The target is the bacillithiol system protein YtxJ from an unclassified member of the Planctomycetota.

Target sequence: MTTSREIQLPSDPAAAAAALREASMETDVVVFKKSPICPVSTRAEFEFKTWLKSVPDSETTRFAMIDVIAEKPLARGLTAELGIDHQSPQALWFSGGEMSWHDSHGALTRDRFAAGAGA

Starting nanobody, numbered sequentially along the chain: QVQLVESGGGLVQAGGSLRLSCAASRRDIKLTRMAWFRQAPGKEREFVAKIRVKKNKETYGDSVKGRFTISRDKGKNTVYLQMDSLKPEDTAVYYCAALERNSGGRPRRSKFYWGQGTQVTVSS

All structures and binding outcomes described here are computed predictions, not measurements.

The first round makes two mutations in the binder, T59->A in CDR2 and R109->K in CDR3. T59 only grazes target P56, S58 and E59, while R109 lies at the edge of target Q87 and H102 to S104. In the prediction, the variant looks like a far worse binder than the starting design. It has no reliable bound position, a failure that such light contacts do not explain and that cannot be assigned to either mutation. The starting design is retained.

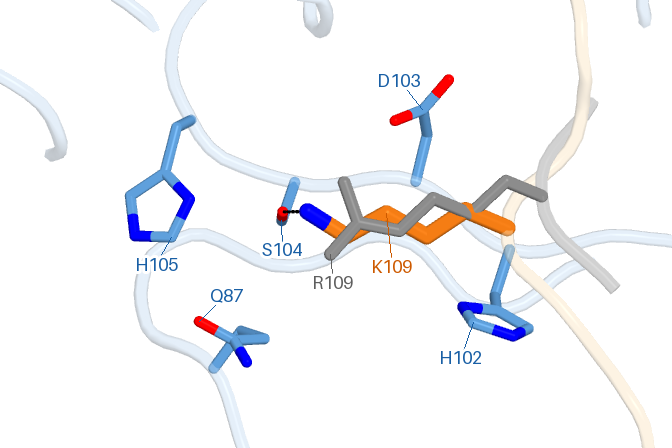
R109->K near target Q87 and H102 to H105, with the old side chain gray, the new one orange and target residues blue. The close-ups each come from a single predicted structure, whose polar contacts are dashed; the text counts only contacts that most of the models share.

The second round makes R33->V in CDR1. The arginine forms a salt bridge with target D28, rests against G116 and hydrogen-bonds to its backbone. The predicted consequence is greatly strengthened binding. Valine sits against target A117, as does binder R52. Binder T32 gains a hydrogen bond to the target backbone at G118, and binder K50 shifts one from A117 to G116. A compact nonpolar side chain probably lets this tail of alanines and glycines settle more comfortably, outweighing the lost salt bridge. V33 is carried forward.

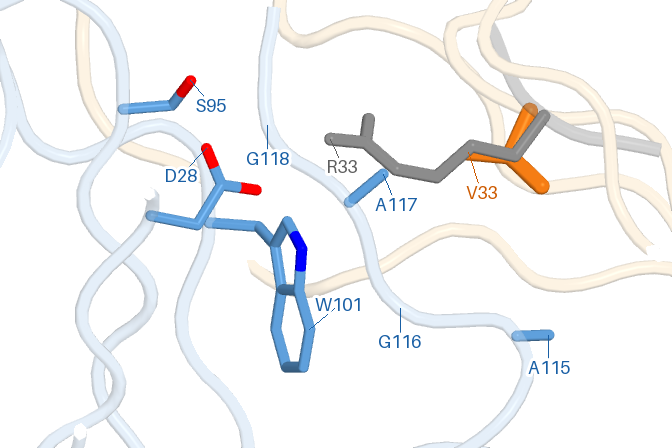
R33->V beside target D28 and A115 to G118.

The third round pairs T32->W with K50->L. T32 bonds to the target backbone at G118. K50, in CDR2, forms a salt bridge with target E59, touches A115 and bonds to the backbone of A114 and G116. For this variant, predicted affinity declines steeply from the best design so far, and no dependable complex emerges. Leucine cannot supply lysine's polar bonds and tryptophan may crowd the tail, so either could be responsible. Neither is kept.

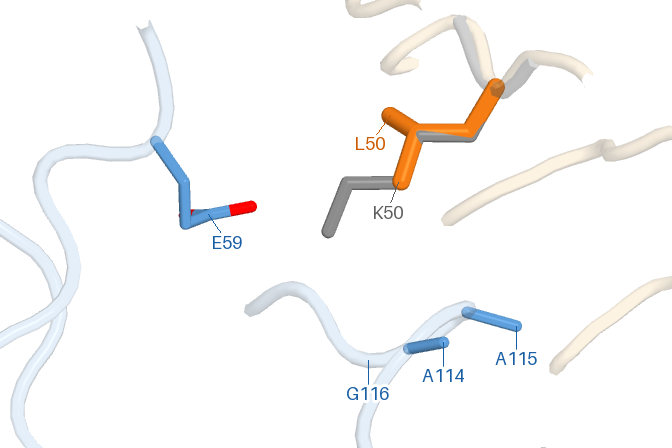
K50->L, laid onto the earlier design's pose, with target E59 and A114 to G116.

The fourth round makes L99->F in CDR3, where leucine leans on target W101. In the model, this appears to have essentially no effect on binding. The ring keeps that contact and reaches target R112, A115 and G116, but binder T32 loses its hydrogen bond to the tail. Gain and loss may cancel, and the best design so far keeps L99.

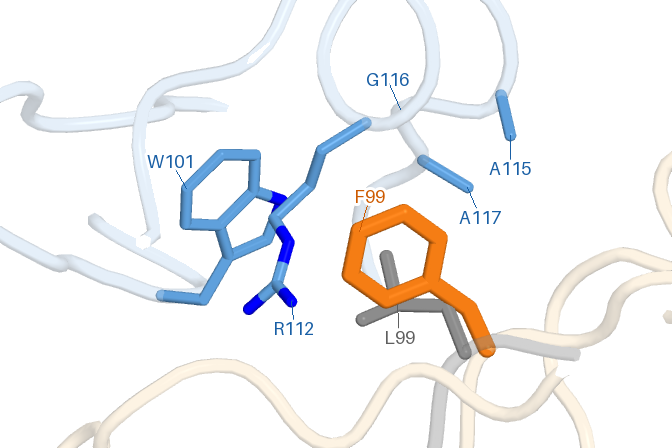
L99->F among target W101, R112, A115 and G116.

The fifth round combines A35->M in CDR1 with F112->L in CDR3. A35 scarcely reaches target A115, while F112 lies against the target helix at R112 and A115. The predicted affinity trails that of the best design so far by a wide margin. Methionine now presses on target A115 and leucine meets D111, but binder V33, F37 and F47 lose contacts with target alanines. The longer residue at 35 may wedge the helix away from the framework, although its effect is not isolated. Both mutations are dropped.

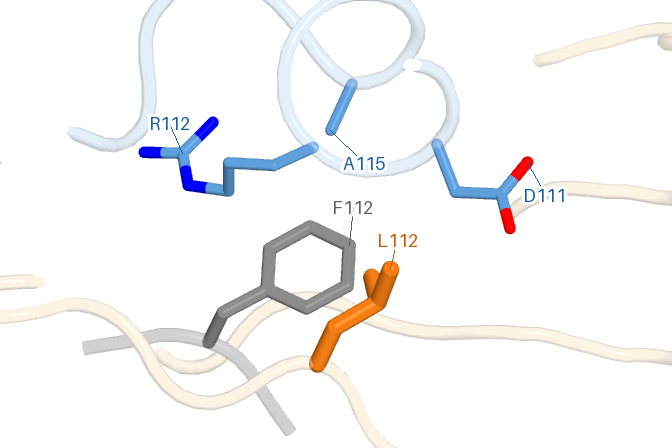
F112->L beside target D111, R112 and A115.

The sixth round makes L99->V and S110->Y in CDR3. Both original residues touch target W101, and S110 also hydrogen-bonds to target D103 and, backbone to backbone, to H102. The modelled variant looks like a worse binder than the best design so far. Valine falls short of W101, while tyrosine keeps that contact without the hydrogen bonds. Poorer packing and a looser hold on the target strand are both plausible causes. The pair is set aside.

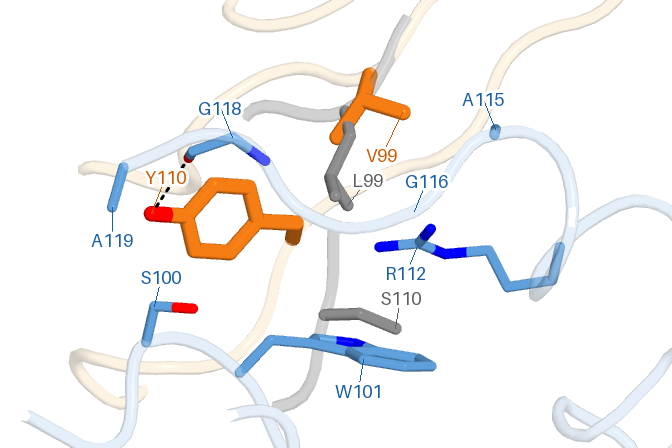
S110->Y and L99->V near target S100, W101, R112 and A115.

The seventh round makes P107->G in CDR3, where proline rests on target M99. The computed consequence is greatly weakened binding. Glycine only brushes target H102, and binder N102 and R108 lose their hydrogen bonds to the target backbone at S100 and H102, respectively. Proline restricts a backbone whereas glycine frees it, so P107 probably holds the loop in a shape that fits the strand. Proline stays.

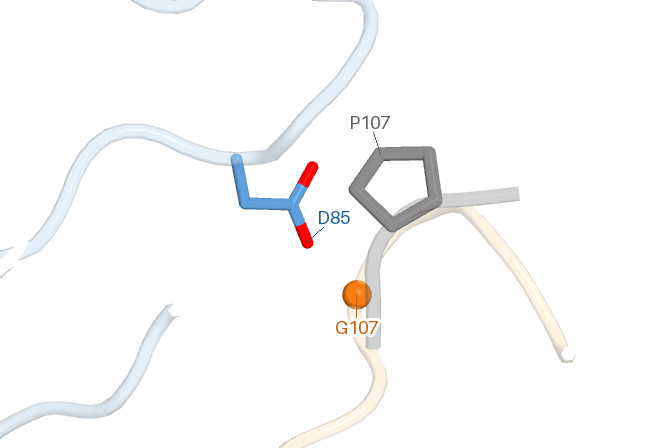
P107->G near target D85, with the old binder laid onto the new pose.

The eighth round joins V33->L to L99->M. V33 contacts target A117, and L99 contacts target W101. In the prediction, the pair appears to impair binding relative to the best design so far. Methionine still meets W101, but L33 touches target A115 instead, and the hydrogen bonds along the tail rearrange. The larger residue at 33 may displace the tail, though methionine's flexibility could also carry a cost. Neither is adopted.

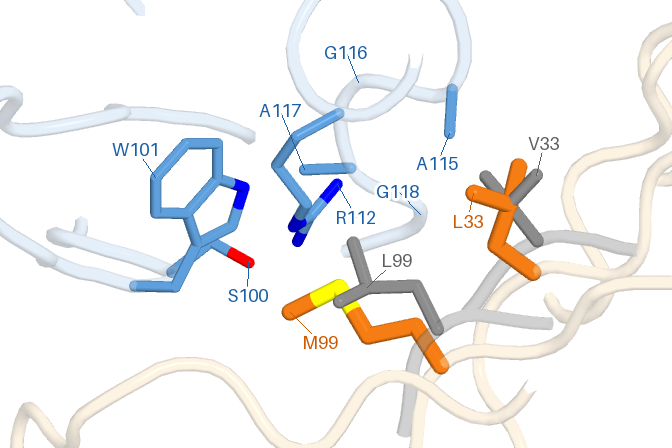
L99->M and V33->L with target W101, R112 and A115 to G118.

The ninth round makes L99->F together with R108->G. L99 touches target W101, and R108 pairs its backbone with that of target H102. The predicted affinity exceeds that of the best design so far. F99 again spans target W101 and the helix, and glycine preserves the backbone hydrogen bond, which needs no side chain. Since L99->F alone is neutral, the gain points to R108->G, at least alongside F99. The contacts do not show why, though glycine may relieve strain in the loop. Both mutations join V33.

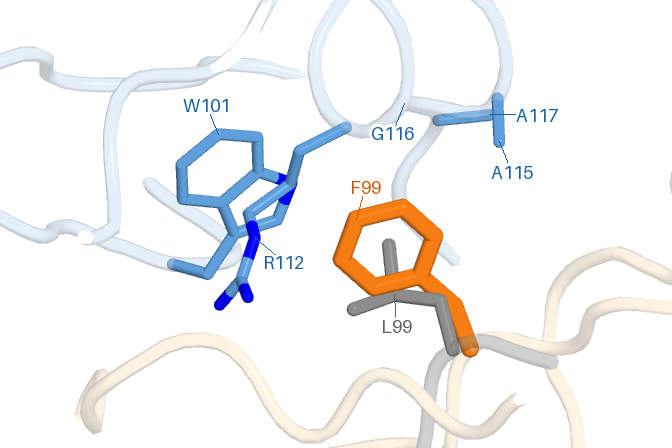
L99->F with target W101, R112 and A115 to A117.

The tenth round makes R106->K and F112->T in CDR3. R106 just skims target G83, while F112 lies on target R112 and A115. The modelled variant looks like a far worse binder than the best design so far. Lysine finds no steady partner, threonine hardly reaches target R112, and binder F99 parts from target W101. Lost nonpolar bulk at 112 is the likelier cause, although the pairing leaves this unproven. Both are discarded.

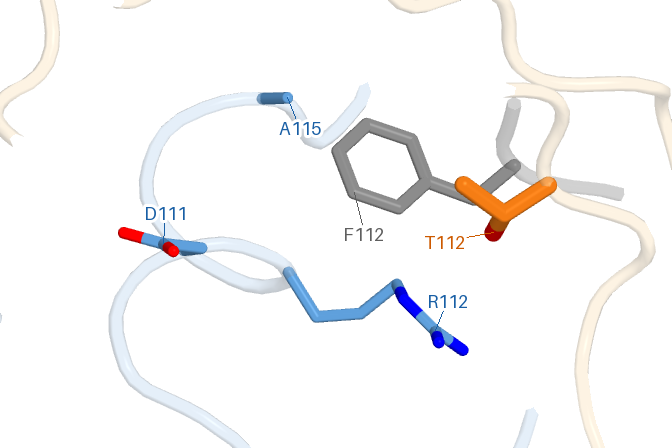
F112->T near target D111, R112 and A115.

The eleventh round combines P107->W and F112->Y, replacing the proline on target M99 and the phenylalanine on target R112 and A115. The expected consequence is much weaker binding than in the best design so far. The variant cannot be placed on the target with confidence. Tryptophan may upset the loop's shape, or tyrosine may bury a hydroxyl without a partner. Neither goes forward.

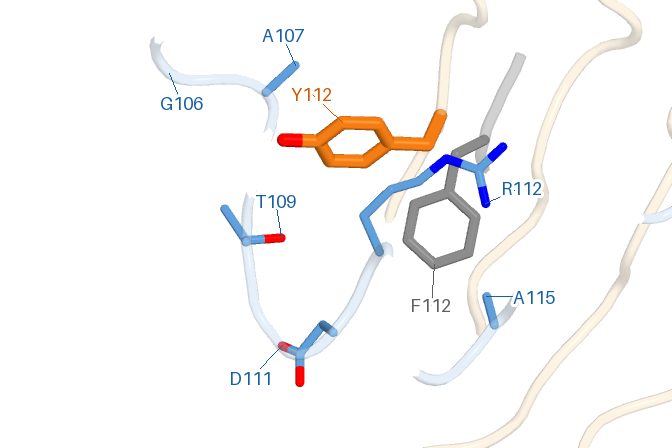
F112->Y with target T109, D111, R112 and A115.

The twelfth round makes R52->N in CDR2 along with F112->L. R52 forms a salt bridge with target D28 and touches A117, and F112 contacts target R112 and A115. For this variant, predicted affinity improves on the best design so far. N52 and binder K55 both hydrogen-bond to the target backbone at G118, while leucine lies against target D111 and R112. A short amide may suit the tail's exposed backbone better than a long arginine, but neither mutation can be credited alone. Leucine's acceptability here also suggests that A35->M is the liability in the fifth round, though the backgrounds differ. N52 and L112 are carried forward.

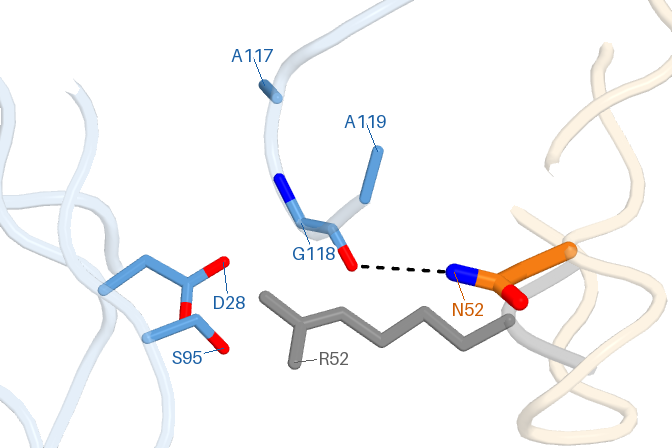
R52->N beside target D28, S95 and A117 to A119.

The thirteenth round pairs F99->A with K111->Y in CDR3. F99 contacts target W101, R112, A115, G116 and A119, whereas K111 only grazes target R112. In the model, the pair appears to impair binding severely, leaving no trustworthy bound arrangement. Removing the ring probably opens a cavity between the target's strand and helix, although the tyrosine may contribute. The best design so far is unchanged.

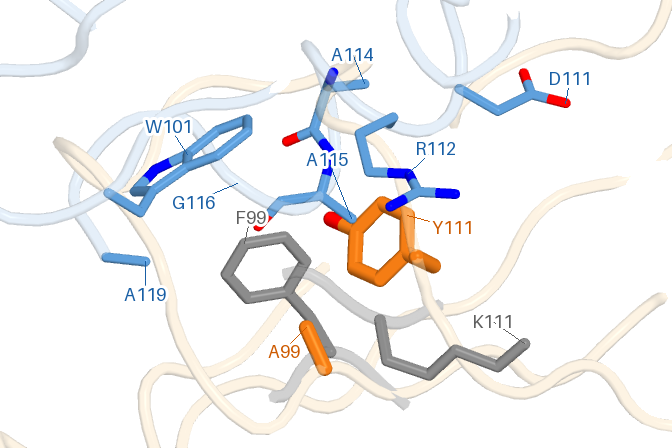
F99->A and K111->Y, laid onto the earlier design's pose, with target W101, R112, A115, G116 and A119.

The fourteenth round makes L112->D, where leucine rests against target D111 and R112. The predicted affinity falls far below that of the best design so far. Aspartate forms a salt bridge with target R112, yet binder T32, K50 and K55 lose contacts with the tail. The new ion pair probably cannot repay the cost of stripping water from a carboxylate and placing it near target D111. Leucine is retained.

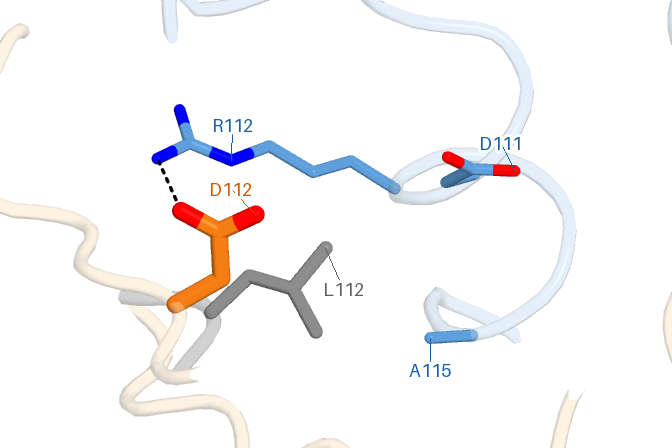
L112->D beside target D111, R112 and A115.

The fifteenth round makes V33->I and L112->I. V33 now lightly touches target A115 and A119, and L112 contacts target D111 and R112. In the prediction, the variant looks like a far worse binder than the best design so far. No reliable complex is available to explain this. Extra bulk at 33 or branching close to the backbone at 112 may spoil a close fit. Neither mutation is kept.

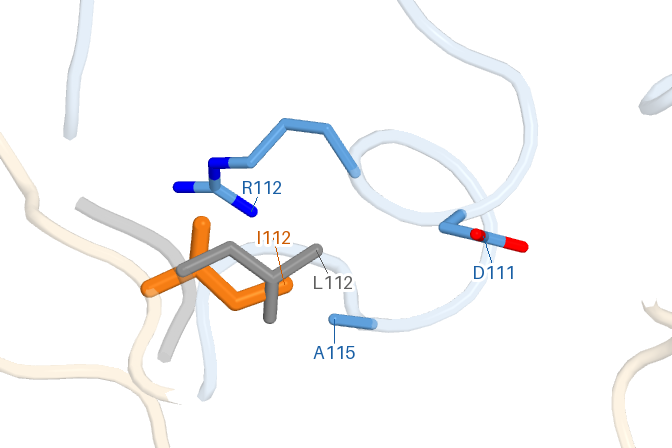
L112->I near target D111, R112 and A115.

The best design overall comes from the twelfth round. It carries R33->V, R52->N, L99->F, R108->G and F112->L, has a confidently modelled interface, and is predicted to bind far better than the starting nanobody.

Final sequence: QVQLVESGGGLVQAGGSLRLSCAASRRDIKLTVMAWFRQAPGKEREFVAKINVKKNKETYGDSVKGRFTISRDKGKNTVYLQMDSLKPEDTAVYYCAAFERNSGGRPGRSKLYWGQGTQVTVSS

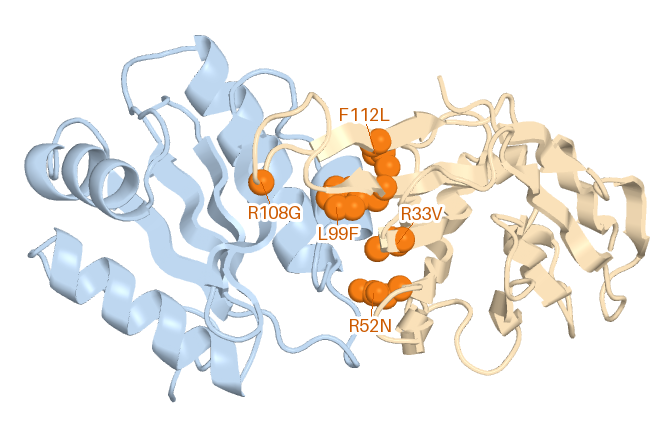
The whole final complex, with the target pale blue, the binder pale orange and side chains that differ from the start as orange spheres.

The predictions favor a binder that covers the target's helix with nonpolar side chains and offers hydrogen bonds to the neighboring tail and strand. At the helix, binder F37, F47 and W114 cover target D111 and A114, and binder R45 pairs with D111, although these framework residues are never varied. Binder position 112 does best with leucine or phenylalanine, and phenylalanine at 99 bridges the helix and target W101. At the tail, valine at binder 33 gives the clearest single gain, while K50, N52 and K55 donate hydrogen bonds to the target backbone and K50 also pairs with target E59. Along the strand, the favored CDR3 has proline at 107, glycine at 108 and a small hydrogen-bonding serine at 110.

The predictions most clearly disfavor glycine at binder 107, aspartate at 112 and arginine at 33. Paired mutations also caution, less directly, against shrinking 99, enlarging V33 or A35, replacing K50 or S110, and putting threonine, tyrosine or isoleucine at 112. On this surface, close fit and backbone hydrogen bonds appear to be a better guide to predicted affinity than the gain or loss of a salt bridge.